# An antibody Fv against a DUF1798 protein

A tyrosine on one helix of the target, a DUF1798 domain-containing protein from Bacillaceae, stood out in this site because both chains of the starting antibody Fv gathered around it. What each edit did was judged by computation, so all structures and outcomes here were predicted rather than measured.

Target sequence: MKAKILENSEKLLYITDECVRRFENDSKKKEDVDFFHEVKPAFEDAMKVMSEWKRDVLAWRDEAKPKYLFPAQIDSAEENFEQLVLQSFYKDSKAIRFKNMKQSIDYTIETVMDRLEAHSSLQ

Starting design: VH: QVQLVQSGAEVKKPGASVKVSCKASGYTFTDYDINWMRQAPGQGLEWMGWIDPSDGETTYADKFQGRVTFTLDTSISTAYMELSRLRSDDTAVYYCARPDEEFYPPLAYWGQGTLVTVSS VL: DVVMTQSPLSLPVTLGQPASISCRSSQSLTRSGGSIRLHWYLQKPGQSPQLLIYLGTIRASGVPDRFSGSGSGTDFTLKISRVEAEDVGVYYCMQDLDLRFTFGQGTKLEIK

Backbone model:
Amino acid sequence: MKAKILENSEKLLYITDECVRRFENDSKKKEDVDFFHEVKPAFEDAMKVMSEWKRDVLAWRDEAKPKYLFPAQIDSAEENFEQLVLQSFYKDSKAIRFKNMKQSIDYTIETVMDRLEAHSSLQ
Amino acid sequence: QVQLVQSGAEVKKPGASVKVSCKASGYTFTDYDINWMRQAPGQGLEWMGWIDPSDGETTYADKFQGRVTFTLDTSISTAYMELSRLRSDDTAVYYCARPDEEFYPPLAYWGQGTLVTVSS
Amino acid sequence: DVVMTQSPLSLPVTLGQPASISCRSSQSLTRSGGSIRLHWYLQKPGQSPQLLIYLGTIRASGVPDRFSGSGSGTDFTLKISRVEAEDVGVYYCMQDLDLRFTFGQGTKLEIK
């Protein structure tokens, strides 16, 4: 469980980095975006990783009861991640908001990774 | 609207204990931790520790370990900080705070502060 | 614990002029994924501390754009492009690297 959470956490951090790169380099006006061949497949792949991560994190949290890791925090990260992935395909003048959202998601993912490391070290 | 309302100012003698309350409203009390800080007159902020209202787990800063106790009354959405064996250098304003809704930053909503004066 | 060091500790500034406050940490506050575990607070005279900048660079709701945060690793800066009378108070940096939070000593900003 913990090893899978760490693996998926690193995948999610990679995906948020890719979302920023896509937004900056490959985003298009809404009318030029191919939702079904471009957005939907990438979105579904990303959300599969997020769904597995969330499931495993919440299960681990319920068992290990790590300090300062709350279900509401995990739910918010999932919601923000969903929006980050979708918005990364569309040209939008709010690049600062996009990068702030990415940093916020990464904060939660890295908090989970830190809690996993701390729990493994307490013997 | 999130509010943290603390108990009133206290005057104590050295060697006594003080218990400061922090009553929360506008949110689900058990969803967010309560942190305690203090600020001596003319000095900076100092973190004392935190308590998880969902299970009562605590973390205390090393400086206060053994003298501070955090407790709860979840039925009235209230957290308490008790500091024992008071010294004159414990004179300070004591604050409670909780994190933002997304838990960053961890100290987003602050109580109004409680002045504790320790004098002989 | 992570030691946070602010400079200057006292900062007299003429109205309308820029101000810059430095914060240095004993350990890196930038995580491998890029998150910055550093926040800035303003305590106005007679008030509780209030959030100003979080995650190193993000302004809290209602904070004017004359405030900006920057830095990474162990070195961070808060800048005020044009100081106004309402900016008077004590500025603190705070780290949340491991849930054992520590604050800088504070920088008292005053109008000359």

Residues were numbered sequentially along each chain, without an antibody numbering scheme. That tyrosine, target Tyr107, met heavy-chain Tyr104 and light-chain Ser35, Arg37, Leu55 and Asp96. The acidic target residues Glu110 and Asp114 faced CDR-L1, while a target loop bearing Lys67, Tyr68 and Phe70 lay mainly against the heavy chain. Each variant was compared with the best design so far, called the reference.

## Heavy-chain Phe103 to Leu

Changing heavy-chain Phe103 to Leu had a strongly negative predicted effect, and Phe stayed. In CDR-H3, its ring had rested against target Phe70, Ala72 and Gln73. Leucine is also hydrophobic, but its branched shape may have fitted poorly there. The variant could not be placed reliably on the target, which left the cause uncertain.

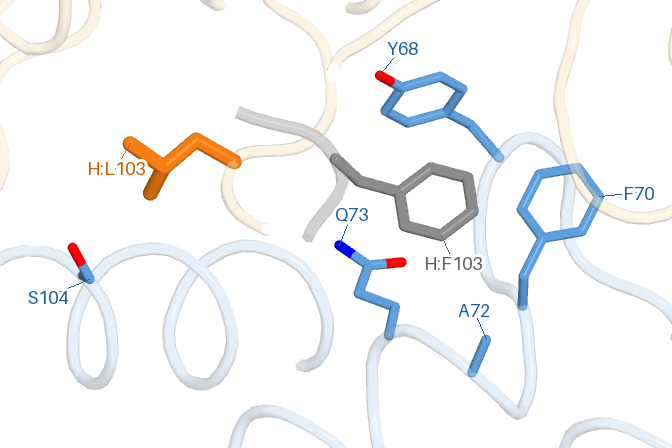
Heavy-chain Phe103 (gray) to Leu (orange), with the variant laid onto the earlier pose and target Tyr68, Phe70, Ala72 and Gln73 in blue. Here and below, any dashes link polar atoms that lie close in one sampled model; the text counts only contacts that most of the models share.

## Light-chain Arg37 to Leu

The predicted effect of light-chain Arg37 to Leu was about neutral, and the edit was not kept. This CDR-L1 arginine had packed against target Tyr107, hydrogen-bonded to its backbone and to target Thr111, and formed a salt bridge with target Asp114. Leucine retained only the packing. A new salt bridge from heavy-chain Glu57 to target Lys67 may have compensated, or the lost polar bonds may have offered little advantage over bonds to water.

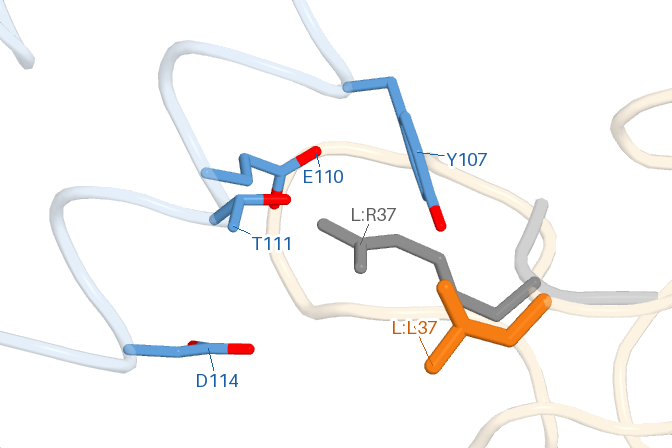
Light-chain Arg37 to Leu beside target Tyr107, Glu110, Thr111 and Asp114.

## Light-chain Leu99 to Tyr

Light-chain Leu99 to Tyr gave a negative predicted effect and was dropped. From CDR-L3, either side chain reached target Tyr68 and Arg115, so the larger ring found no new partner. Elsewhere, light-chain Ser35 lost its backbone hydrogen bond to target Glu110, suggesting that the extra bulk shifted the fit.

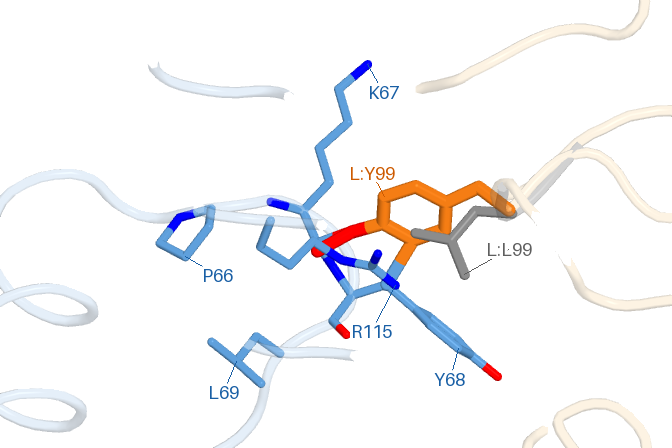
Light-chain Leu99 to Tyr near target Lys67, Tyr68 and Arg115.

## Heavy-chain Tyr32 to Met and Asp55 to Trp

Together, heavy-chain Tyr32 to Met and Asp55 to Trp had a positive predicted effect, making this variant the reference. Asp55 in CDR-H2 had lacked a steady partner, whereas tryptophan lay against target Arg61 and Lys65, whose long, cationic side chains suit an aromatic face. Position 32 in CDR-H1 only grazed target Phe70 before and after. CDR-H3 contacts also changed, with Phe103 leaving target Gln73 and meeting target Ser104. Neither edit was tested alone, so the credit belonged to the pair.

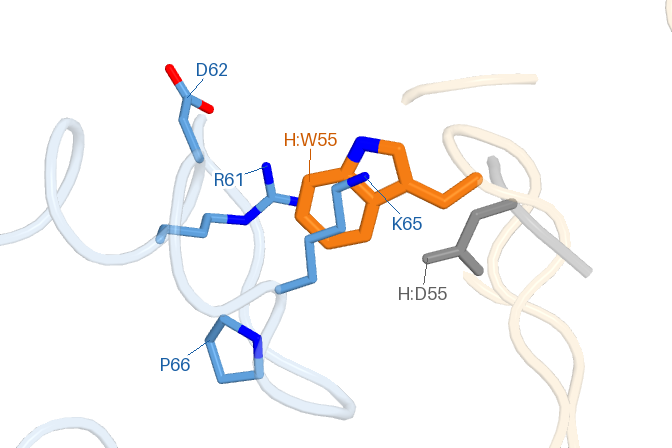
Heavy-chain Asp55 to Trp with target Arg61, Asp62, Lys65 and Pro66.

## Light-chain Ser35 to Pro and Ile58 to Leu

With light-chain Ser35 to Pro and Ile58 to Leu, the predicted effect was strongly negative, and the reference stood. Ser35 had nestled against target Asp106 and Tyr107, bonding to target Glu110 through both backbone and side chain. Ile58 in CDR-L2 had touched target Asn100. Proline has neither a hydroxyl nor a backbone NH to offer a carboxylate, a plausible cause, although no trustworthy pose emerged and the leucine may have contributed.

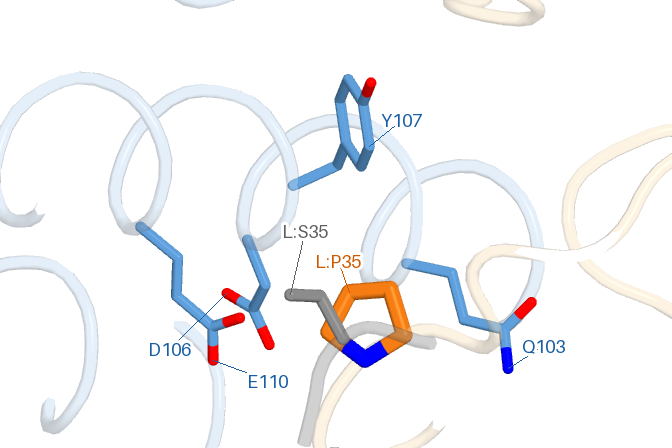
Light-chain Ser35 to Pro with target Gln103, Asp106, Tyr107 and Glu110.

## Heavy-chain Asn35 to Ile and Phe103 to Glu

Pairing heavy-chain Asn35 to Ile with Phe103 to Glu produced a negative predicted effect, so neither was kept. Asn35 had brushed target Tyr68, and Phe103 had leaned on target Ser104. Neither replacement held a steady contact. An unpartnered charge near an interface can be costly, but this variant did not separate that possibility from the loss of the asparagine.

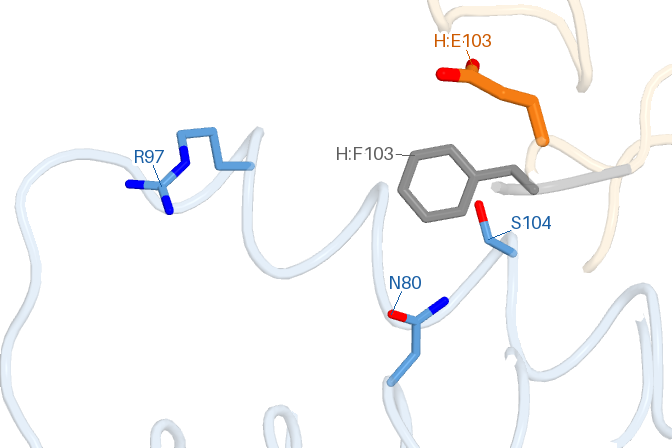
Heavy-chain Phe103 to Glu near target Asn80, Arg97 and Ser104.

## Heavy-chain Trp55 to Asp and Phe103 to Glu

A negative predicted effect followed heavy-chain Trp55 to Asp and Phe103 to Glu, leaving the reference unchanged. Asp55 gave up the packing against target Arg61 and Lys65, while Glu103 traded contact with target Ser104 for a faint touch on target Ser76. Glutamate had again found no firm partner, which hinted that it was ill suited here, though it never appeared alone.

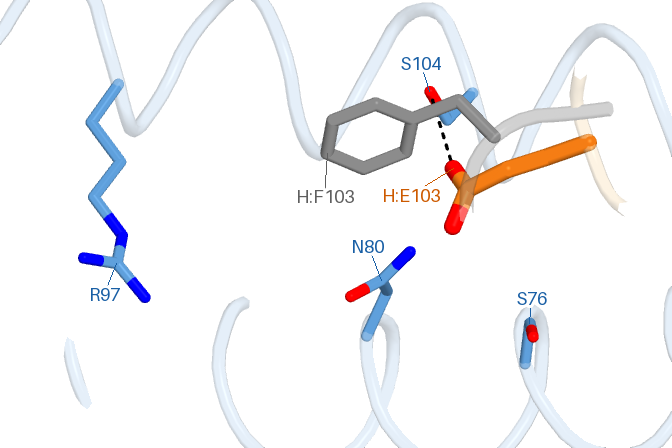
Heavy-chain Phe103 to Glu with target Ser76, Asn80, Arg97 and Ser104.

## Light-chain Ser35 to Val and Arg37 to Thr

The variant carrying light-chain Ser35 to Val and Arg37 to Thr showed a strongly negative predicted effect and was set aside. Valine still lay against target Asp106 and Tyr107 but lost the hydrogen bonds to target Glu110. Threonine scarcely reached target Tyr107 and made none of arginine's polar bonds. Since leucine had been tolerated at position 37, the likelier causes were the loss of serine's bonds, the loss of packing at 37, or both.

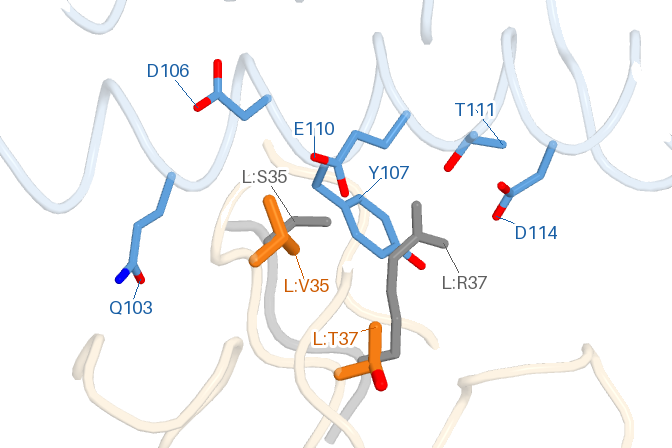
Light-chain Ser35 to Val and Arg37 to Thr facing target Asp106, Tyr107, Glu110, Thr111 and Asp114.

## Heavy-chain Trp50 to Phe

For heavy-chain Trp50 to Phe, the predicted effect was positive, and the variant became the reference. Both rings packed from CDR-H2 against target Lys67 and Tyr68, but heavy-chain Pro106 now also packed against that tyrosine. The smaller ring may have let the target loop settle more snugly while preserving an aromatic surface. Here the gain could be assigned to a single edit.

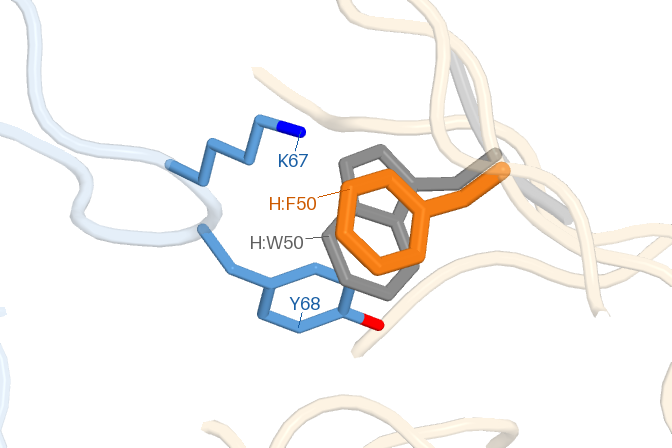
Heavy-chain Trp50 to Phe beside target Lys67 and Tyr68.

## Heavy-chain Phe50 to Met and Trp55 to Asp

Combining heavy-chain Phe50 to Met and Trp55 to Asp had a strongly negative predicted effect, and both were discarded. Methionine held on to target Tyr68 but not target Lys67, which also lost its hydrogen bond from heavy-chain Thr59. Asp55 gave up contact with target Lys65, and heavy-chain Pro99 and Pro106 lost packing against target Phe70 and Tyr68, respectively. A flexible side chain at 50 perhaps supported this loop less well than a ring, though its share was not isolated.

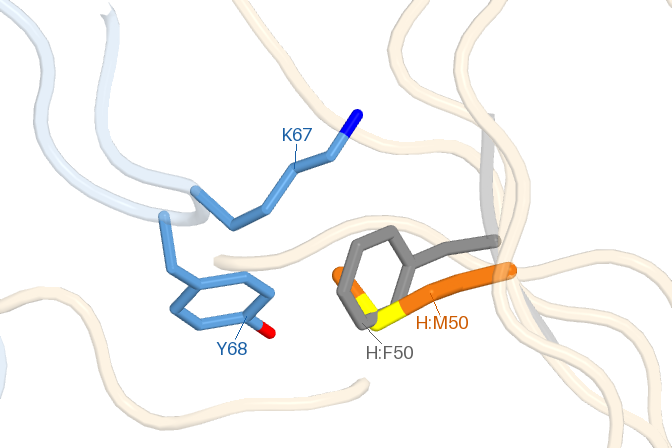
Heavy-chain Phe50 to Met beside target Lys67 and Tyr68.

## Heavy-chain Trp55 to Asp and Phe103 to Gly

Heavy-chain Trp55 to Asp with Phe103 to Gly yielded a positive predicted effect, and both entered the reference. Asp55 again lost target Lys65. Glycine gave up packing against target Ser104 and only skimmed target Phe70, Gln73 and Tyr107. Its neighbors rearranged: heavy-chain Tyr104 left target Phe70, Ala72 and Gln73 and gained target Ser104, while heavy-chain Glu102 met target Ser76. Heavy-chain Met32 also settled against target Phe70.

Glycine's small size and backbone freedom may have allowed a CDR-H3 fit unavailable to leucine or glutamate, although those were tried in different backgrounds. Trp55 was evidently dispensable in this combination.

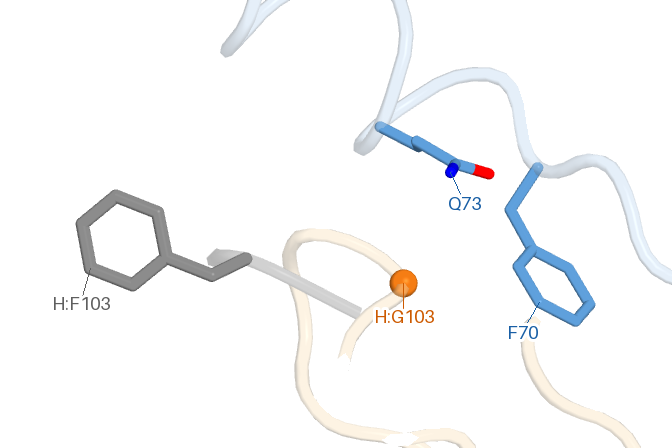
Heavy-chain Phe103 to Gly near target Phe70 and Gln73, with the old binder laid onto the new pose.

## Heavy-chain Pro106 to Trp and light-chain Leu99 to Gln

The predicted effect of heavy-chain Pro106 to Trp plus light-chain Leu99 to Gln was strongly negative, and the reference held. Proline had packed against target Tyr68 and bonded to it through the backbone, whereas tryptophan lay against target Tyr107. Leucine had contacted target Lys67, Tyr68 and Arg115, but glutamine only hydrogen-bonded to the arginine. Both edits thus withdrew support from target Tyr68, which probably outweighed the polar bonds gained elsewhere.

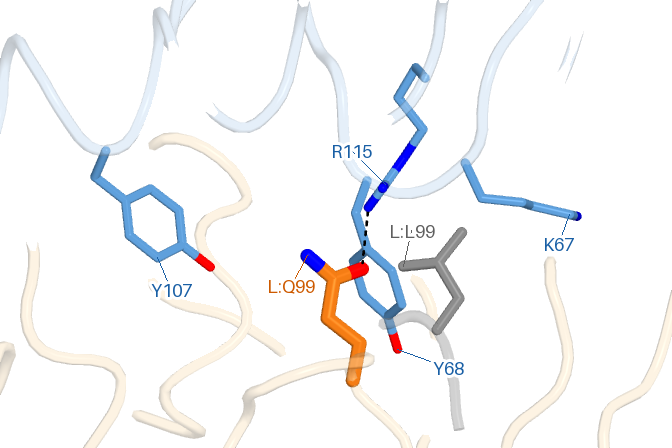
Light-chain Leu99 to Gln among target Lys67, Tyr68, Tyr107 and Arg115.

## Light-chain Thr57 to Ser

Light-chain Thr57 to Ser was roughly neutral in its predicted effect, so threonine remained. Both residues made only glancing contact from CDR-L2 with target Asn100 and Gln103. Removing a methyl group from so lightly engaged a position apparently mattered little.

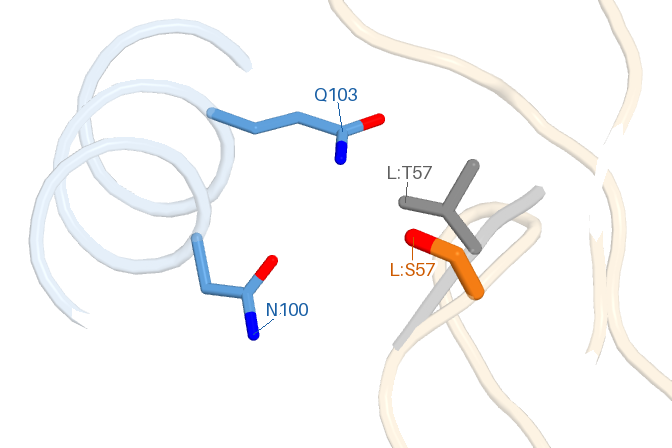
Light-chain Thr57 to Ser near target Asn100 and Gln103.

## Heavy-chain Pro106 to Glu and light-chain Ile36 to Ser

When heavy-chain Pro106 to Glu accompanied light-chain Ile36 to Ser, the predicted effect was strongly negative, and neither was adopted. Each original residue had supplied packing and a backbone hydrogen bond, proline to target Tyr68 and isoleucine to target Gln103. Polar replacements may have disturbed both loops, but without a dependable pose their contacts could not be read.

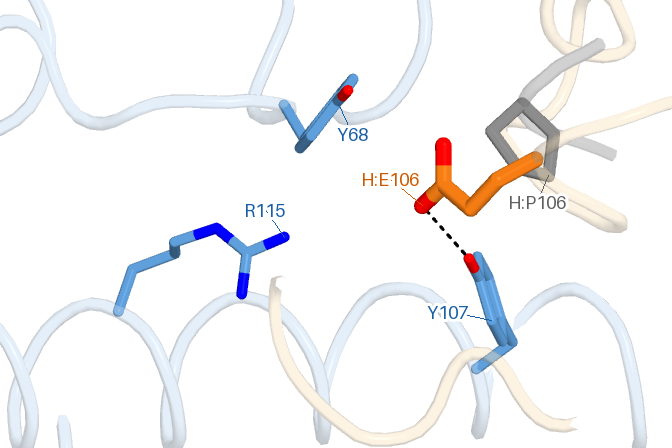
Heavy-chain Pro106 to Glu with target Tyr68, Tyr107 and Arg115.

## Light-chain Leu29 to Ser and Ile36 to Ser

Light-chain Leu29 to Ser and Ile36 to Ser had a negative predicted effect and were not retained. Position 29 had no steady target contact in either form, while Ser36 lost isoleucine's hold on target Gln103. Nearby, light-chain Gly33 lost its backbone bonds to target Lys102 and Glu110. One or both hydrophobic side chains may have braced CDR-L1 so that its backbone could meet the helix.

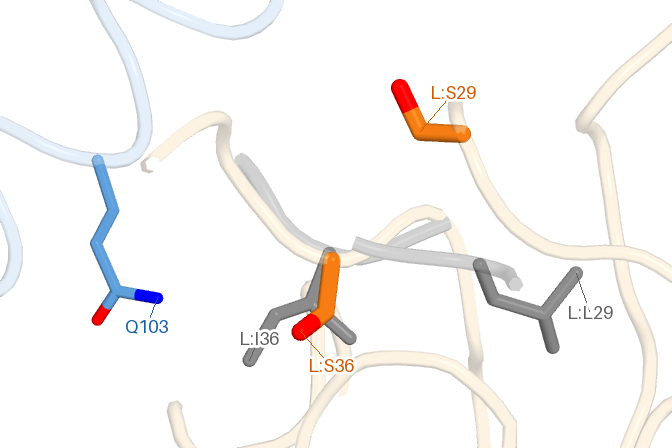
Light-chain Ile36 to Ser and Leu29 to Ser with target Gln103.

## The resulting design

The best design carried heavy-chain Tyr32 to Met, Trp50 to Phe and Phe103 to Gly, with heavy-chain position 55 back at Asp and the light chain unchanged. Relative to the start, the predicted effect was strongly positive, and the interface was modelled with confidence.

Final design: VH: QVQLVQSGAEVKKPGASVKVSCKASGYTFTDMDINWMRQAPGQGLEWMGFIDPSDGETTYADKFQGRVTFTLDTSISTAYMELSRLRSDDTAVYYCARPDEEGYPPLAYWGQGTLVTVSS VL: DVVMTQSPLSLPVTLGQPASISCRSSQSLTRSGGSIRLHWYLQKPGQSPQLLIYLGTIRASGVPDRFSGSGSGTDFTLKISRVEAEDVGVYYCMQDLDLRFTFGQGTKLEIK

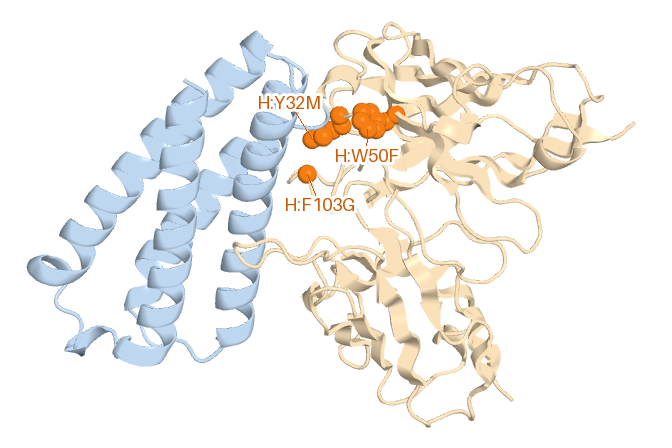
The whole final complex, with the target pale blue, the binder pale orange and side chains that differ from the start as orange spheres.

## What this target wanted from a binder

At the target loop around Tyr68 and Phe70, the predictions favored close packing from moderately sized side chains: heavy-chain Phe50, Pro99 and Pro106, and light-chain Leu99. Phenylalanine did better than tryptophan at heavy-chain 50, and leucine better than tyrosine at light-chain 99. Heavy-chain 103 accommodated Phe or, in the best combination, Gly, while variants with Leu or Glu fared worse.

Along the target helix bearing Tyr107 and Glu110, the favored designs kept aromatic heavy-chain Tyr104, hydrogen-bonding light-chain Ser35 and Asp96, and hydrophobic light-chain Ile36 and Leu55. Light-chain 37 seemed to need enough reach to pack against target Tyr107 more than it needed a charge. Largely on the evidence of paired edits, the predictions argued against stripping packing from target Tyr68, removing hydrogen-bond donors to target Glu110, or making the hydrophobic residues of CDR-L1 polar.